Mutations in a minibinder against molybdopterin synthase catalytic subunit

The target is the molybdopterin synthase catalytic subunit from Alphaproteobacteria.

Target sequence: MDEMAHIRVQKAPFDVAQELAALQKKGADIGALVSFTGLVREFDNDRRITKLTLEHYPAMTERQLHAIAAEAETRFSLVHCQVIHRFGPLHPGDPIVLVITAARHRKAAFEGAEFLMDWLKTKAPFWKKEESSNGSQWVAAQESDDLAAQKWTAPTVKPNGH

Starting binder sequence: DLEGLTGYQKIEVHAKRNPEFLGNHEKLMSGEMTKEQFQAAQAKLSEKQPEFFAKLREFAAEAQAERAQ

Predicted structure:
Amino acid sequence: MDEMAHIRVQKAPFDVAQELAALQKKGADIGALVSFTGLVREFDNDRRITKLTLEHYPAMTERQLHAIAAEAETRFSLVHCQVIHRFGPLHPGDPIVLVITAARHRKAAFEGAEFLMDWLKTKAPFWKKEESSNGSQWVAAQESDDLAAQKWTAPTVKPNGH
Amino acid sequence: DLEGLTGYQKIEVHAKRNPEFLGNHEKLMSGEMTKEQFQAAQAKLSEKQPEFFAKLREFAAEAQAERAQ
Repeated sequence: MDEMAHIRVQKAPFDVAQELAALQKKGADIGALVSFTGLVREFDNDRRITKLTLEHYPAMTERQLHAIAAEAETRFSLVHCQVIHRFGPLHPGDPIVLVITAARHRKAAFEGAEFLMDWLKTKAPFWKKEESSNGSQWVAAQESDDLAAQKWTAPTVKPNGH
Repeated sequence: DLEGLTGYQKIEVHAKRNPEFLGNHEKLMSGEMTKEQFQAAQAKLSEKQPEFFAKLREFAAEAQAERAQ
């Protein structure tokens, strides 16, 4: 089977060091690894967050993550990448998401990781409930994430969000 | 009848019975909704249809248990 990007969507935490080690073994032509770990923040717009619950539609989530990971590998000539996204109940400081990109050179690895994270922040079809000292509510993504994601629609790659 | 289906398959059957749920996802992917709008729409839908989401969670837990084996 194809040994391209690995996508996992899970409740369980992940081990960053273990995942980095696994990608190092994917090929001798890797000159750079970049990892990003997204965490639950304690404060959001002056609200103190006590619990975050993430839900998703698995068939849609998995299809979209596989598609965007394949796009990142092609667009930035990555050797490989790994995306692990958690769901379910989380607390401040808990990891939510891990992105690792492996490339020949650092520029591609950095750009691939940023591309994937911008997409995850703006398009990944998770919805969330935050609990705070003021009560519970479902919350939206920040507008600044949408602006950051827009730079990936530049002419170097044709728009194709159909 | 869902007997004999995997948890993942049960999610698919259950979700397909809710056009608003699927429509919100389609609008997110097409760009008709921002993620902020999508999350607000899902929050509103979950308040309006709590039993739909409770069943979805039940099937999601079943699917996770099957995957861990």

Nothing here has been measured; every structure and every outcome is a computed prediction.

Trial 1 is G to K at position 31, a binder loop residue that only grazes target K123. Predicted affinity falls relative to the starting sequence, which remains the working design. The new lysine lies against target K123, so like charges may be repelling each other, or the loop may miss the backbone freedom of glycine.

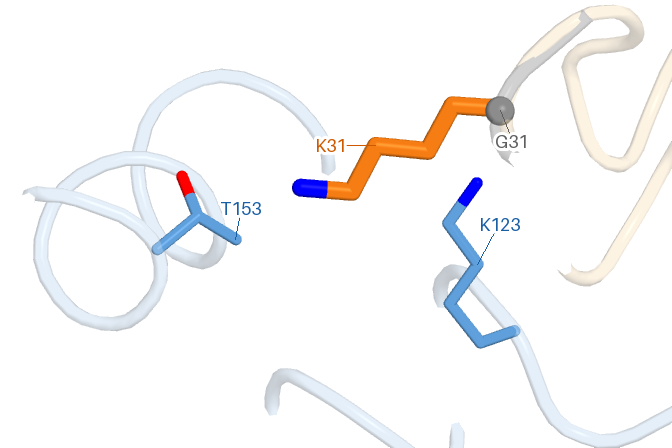
G to K at position 31, with the old residue in gray, the new one in orange, and target K123 and T153 in blue. In every panel, a dashed line is a polar contact in that particular model; a bond that most other predictions lack is treated as absent in the text.

Trial 2 is E to F at position 12 in helix 1, where the glutamate rests against target Y57 and hydrogen bonds to it. With the working design as the baseline, the mutation lowers predicted affinity. Phenylalanine hardly reaches the tyrosine and cannot make that bond, so it seems to give up a polar contact without useful ring packing in return.

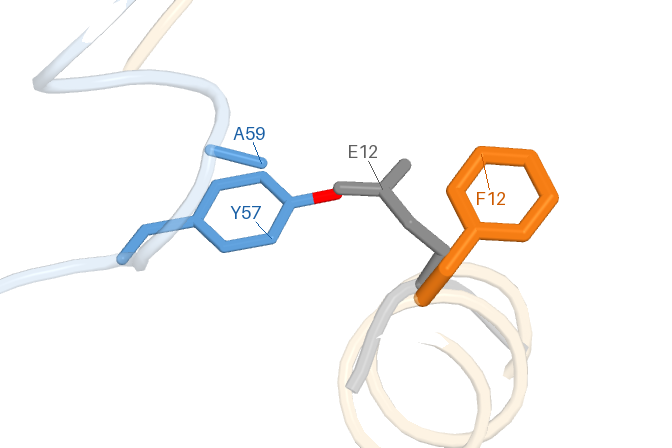
E to F at position 12, beside target Y57 and A59.

Trial 3 is F to L at position 38 in helix 3, whose ring sits on target P125 and W127. The variant shows a large loss in computed affinity. It cannot be placed reliably on the target, so there are no new contacts to read, though leucine may be too small to cover both residues.

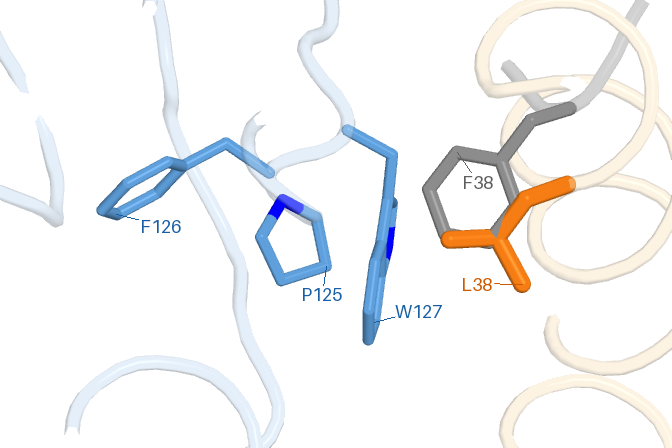
F to L at position 38, with target P125, F126 and W127.

Trial 4 is S to I at position 46, further along helix 3, where the serine just brushes target W138. This one is predicted to bind more tightly, and it becomes the working design. Isoleucine packs against the tryptophan, probably burying a nonpolar surface that the small, polar serine leaves exposed.

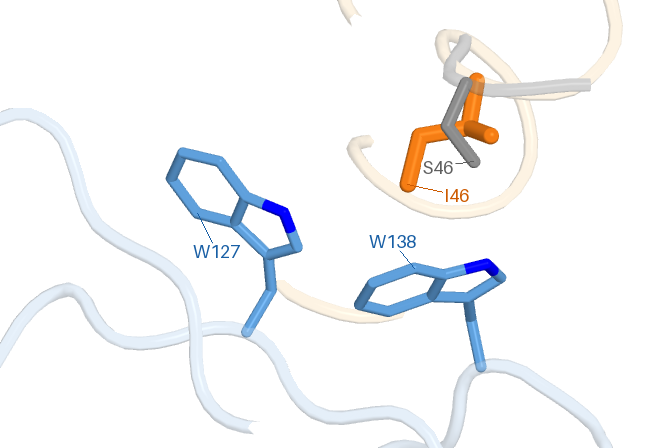
S to I at position 46, near target W127 and W138.

Trial 5 puts F to L at position 38 into the design carrying I46, again replacing the ring that covers target P125 and W127. Predicted affinity drops far below that of the working design. Leucine keeps the proline contact but loses the tryptophan. Elsewhere, binder M29 shifts from target P125 to M60, binder K35 picks up target K123, and binder Y8 loses a hydrogen bond to target E62. The missing aromatic contact is the likeliest cause.

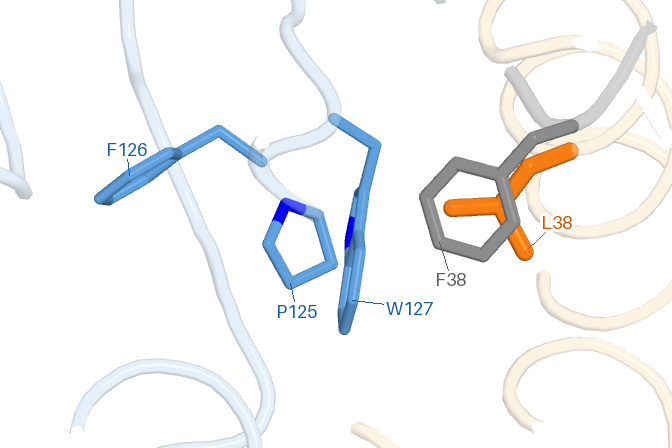
F to L at position 38 in the I46 design, with target P125, F126 and W127.

Trial 6 is K to W at position 35 in helix 3. The lysine hydrogen bonds to the backbone of target L120 and A124 and leans on target T122 and A141. Against the working design, the mutation sharply lowers modelled affinity. Tryptophan contacts target T122, K123 and K128 and keeps the A124 bond, but not the one to L120. Binder E36 also loses target A140, and binder Q39 loses both its bond and its packing to target A141. A slender side chain ending in an amine probably suits these backbone carbonyls, whereas a bulky ring unsettles its neighbors.

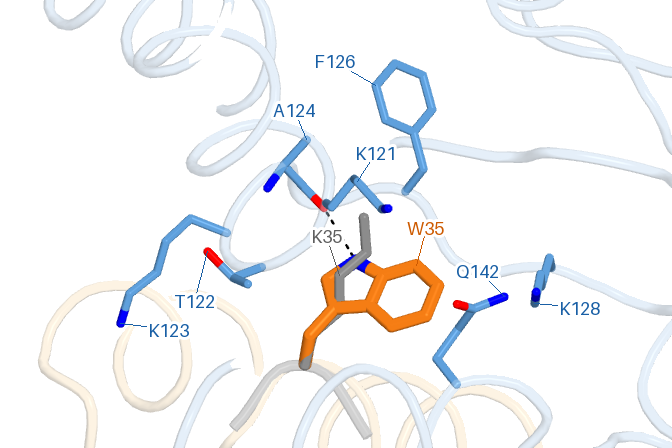
K to W at position 35, among target residues including T122, K123, A124 and K128.

Trial 7 is L to R at position 28 in helix 2. The leucine lies against target K123 and P125, and its backbone hydrogen bonds to that lysine. The prediction for this variant is a large loss in affinity. Arginine bonds to the backbone of target T122, but it leaves the proline and brings positive charge close to target K123. Bonds from binder K35 and Q39 to the backbone of target A124 and A141, respectively, also disappear. Repulsion and lost nonpolar packing plausibly both contribute.

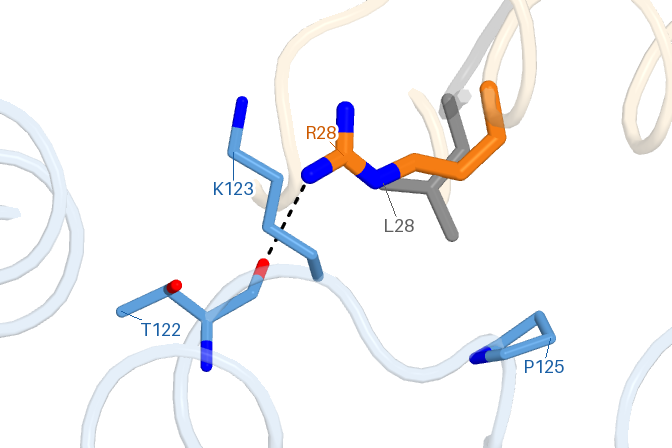
L to R at position 28, with target T122, K123 and P125.

Trial 8 is L to H at position 56 in helix 4, where the leucine has no lasting contact with the target. Binding is expected to be tighter, so the histidine joins I46 in the working design. It hydrogen bonds to the backbone of the target's own H56. The gain probably comes from giving a backbone group a polar partner, which a leucine side chain cannot do.

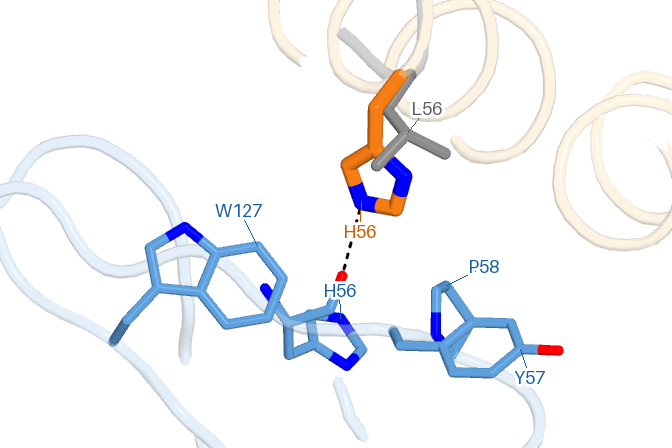
L to H at binder position 56, facing target H56, Y57, P58 and W127.

Trial 9 is A to V at position 60, one turn along helix 4, where the alanine makes no consistent target contact. Predicted affinity improves over the working design, and the valine is carried forward with I46 and H56. It reaches target P58 and F87, while binder H56 now also settles against target Y57. The extra methyl groups appear to fill a small hydrophobic gap.

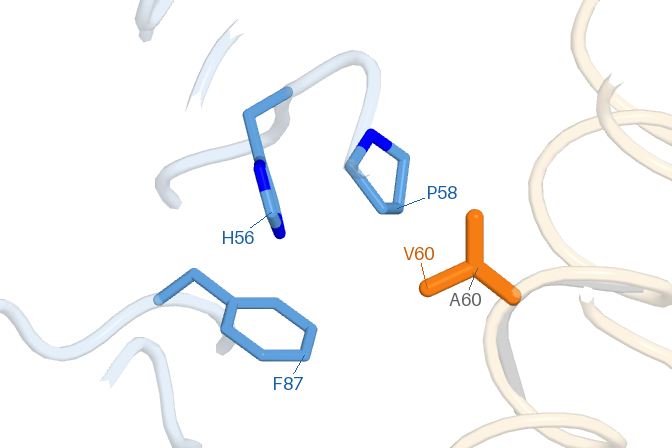
A to V at position 60, with target H56, P58 and F87.

Trial 10 is Y to A at position 8 in helix 1. In the working design, the tyrosine touches target A59 and hydrogen bonds to target E62. The mutation leaves computed affinity near baseline and is not kept. Alanine holds neither contact, which suggests that they contribute little.

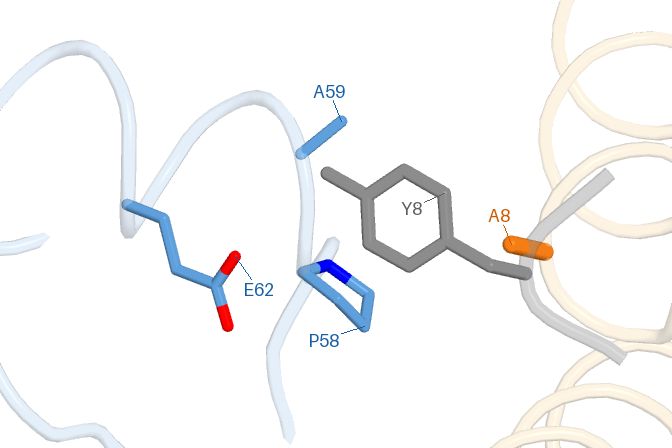
Y to A at position 8, near target P58, A59 and E62.

Trial 11 is R to A at position 57 in helix 4, where the arginine lies along target E55 and forms a salt bridge with it. This variant gives a large predicted loss in affinity. No dependable bound arrangement emerges, so the explanation is tentative, but the charge pair may help fix helix 4 on the target.

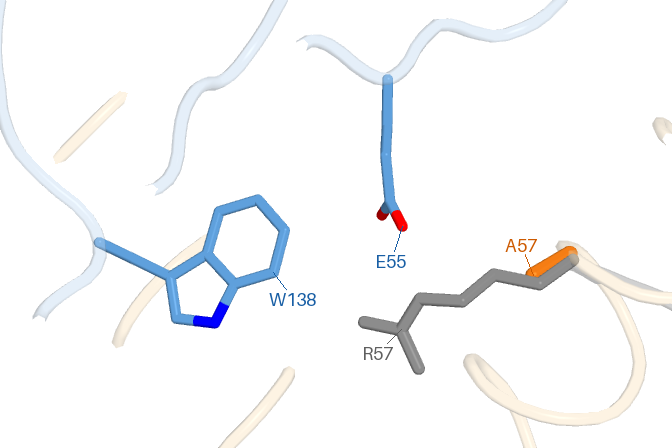
R to A at position 57, overlaid on the working design's pose, with target E55 and W138.

Trial 12 is F to I at position 38, the ring over target P125 and W127. The variant is predicted to bind far more loosely than the working design. Isoleucine maintains no contact with the target, and hydrogen bonds from binder Y8 to target E62 and binder L28 to target K123 are lost. Binder M29 gains target M60, and binder K35 and Q64 bond to the backbone of target K121 and K11, respectively, apparently without compensating. Taken with the leucine trials, this suggests that the site needs the reach and flat face of a ring, beyond simple hydrophobicity.

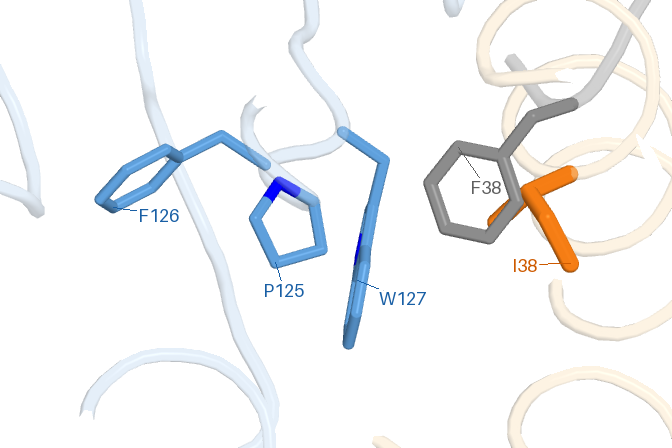
F to I at position 38, with target P125, F126 and W127.

Trial 13 is E to R at position 36 in helix 3, where the glutamate touches target A140 and A141. Predicted affinity is roughly retained, and the working design stands. Arginine keeps only the A141 contact. Binder M29 gains target R63, binder H56 gains target W127, and binder K35 bonds to the backbone of target K121, while binder L28 loses its bond to target K123. Charge at this position seems to matter little.

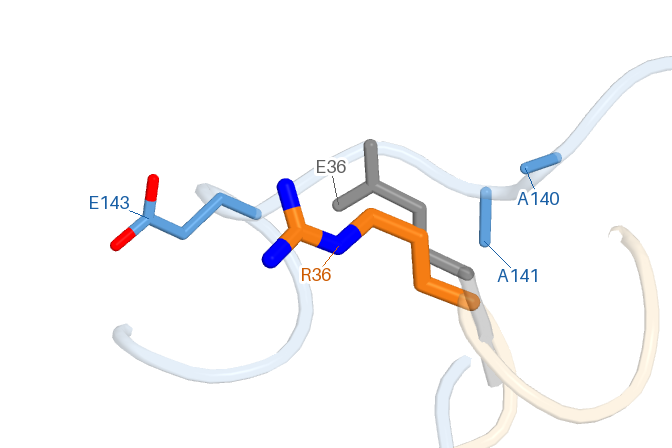
E to R at position 36, beside target A140, A141 and E143.

Trial 14 is E to Y at position 36, replacing the same glutamate on target A140 and A141. Modelled affinity stays about level with the working design, and the mutation is not adopted. Tyrosine touches just target A140, so its ring probably finds little extra surface to bury.

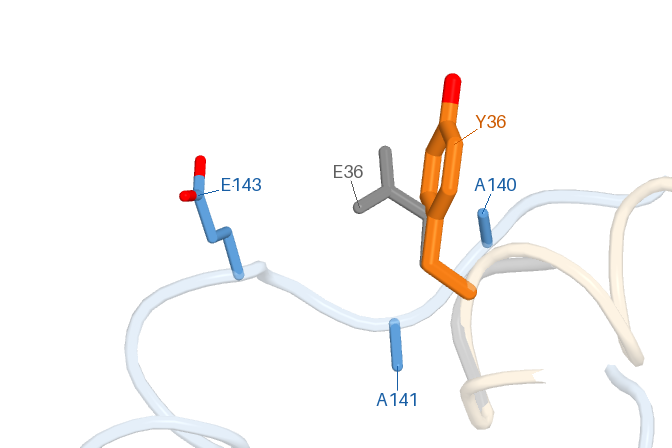
E to Y at position 36, beside target A140, A141 and E143.

Trial 15 is E to L at position 36, again starting from the contacts with target A140 and A141. The variant shows no real change in predicted affinity, and glutamate stays. Leucine trades both alanines for target E143. With such different side chains performing alike, the position looks peripheral to the interface.

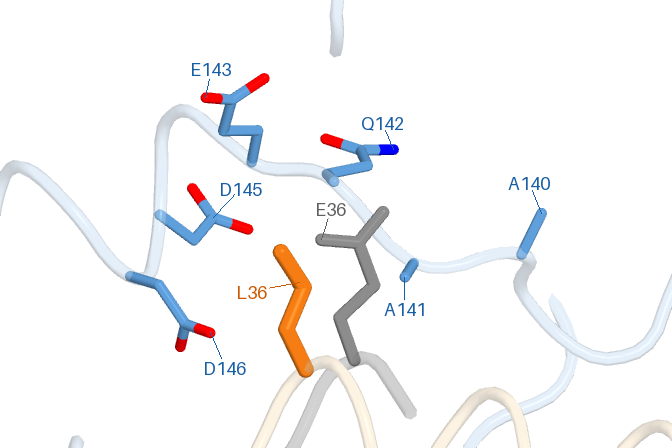
E to L at position 36, with target residues including A140, A141 and E143.

Trial 16 is Q to H at position 64 in binder helix 4, where the glutamine rests on target F87. Predicted binding is practically indistinguishable from that of the working design, which keeps glutamine. Histidine rests on the same ring, and binder M29 and H56 gain contacts with target K123 and W127, respectively. Either side chain seems to cover the phenylalanine adequately.

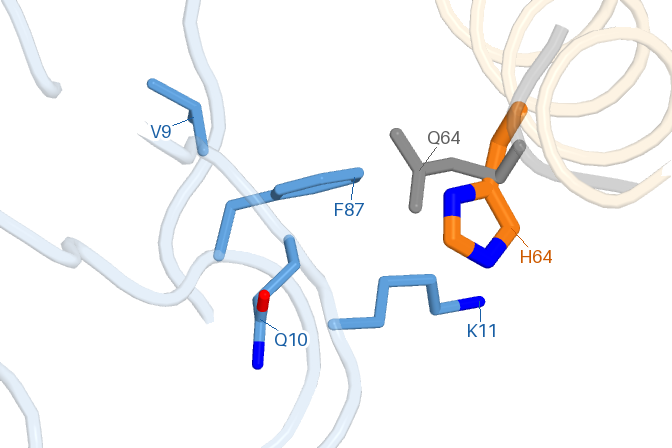
Q to H at binder position 64, with target V9, Q10, K11 and F87.

Trial 17 is Y to T at position 8, replacing the tyrosine that meets target A59 and bonds to target E62. Computed affinity is about that of the working design, which is left unchanged. Like alanine, threonine makes no persistent target contact, again suggesting that the tyrosine is dispensable.

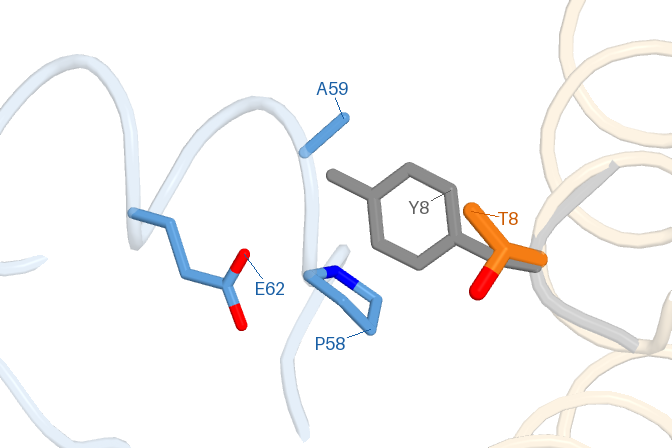
Y to T at position 8, near target P58, A59 and E62.

The best design overall carries S to I at position 46, L to H at position 56 and A to V at position 60. It is predicted to bind far better than the start, with a confidently modelled interface.

Final binder sequence: DLEGLTGYQKIEVHAKRNPEFLGNHEKLMSGEMTKEQFQAAQAKLIEKQPEFFAKHREFVAEAQAERAQ

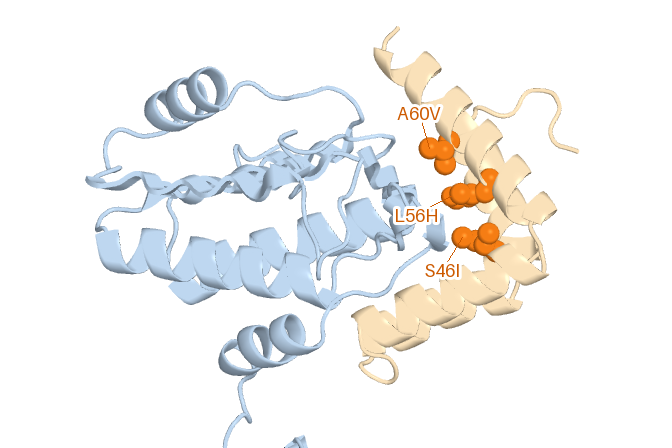
The final complex, with the target in pale blue, the binder in pale orange, and binder I46, H56 and V60 as orange spheres.

The predictions favor a binder that covers the target's aromatic rings and prolines while pairing with nearby polar groups. Four binder positions appear to carry the interface: an aromatic ring at 38 over target P125 and W127, a nonpolar leucine at 28 against target K123 and P125, a lysine at 35 for the backbone of target L120 and A124, and an arginine at 57 opposite target E55. Target Y57 is surrounded by binder I11, A15, F21, L22 and H25, all untested here, and seems to prefer a hydrogen-bonding partner at binder position 12.

Around that core, predicted affinity benefits from branched hydrophobic side chains at binder 46, on target W138, and binder 60, on target P58 and F87, and from a histidine at binder 56 that reaches the target backbone. Binder positions 8, 36 and 64 tolerate the substitutions tried but gain nothing from them. The predictions argue against aliphatic replacements at binder 38, bulky rings at 12 or 35, removing the arginine at 57, and positive charge at 28 or 31, next to target K123.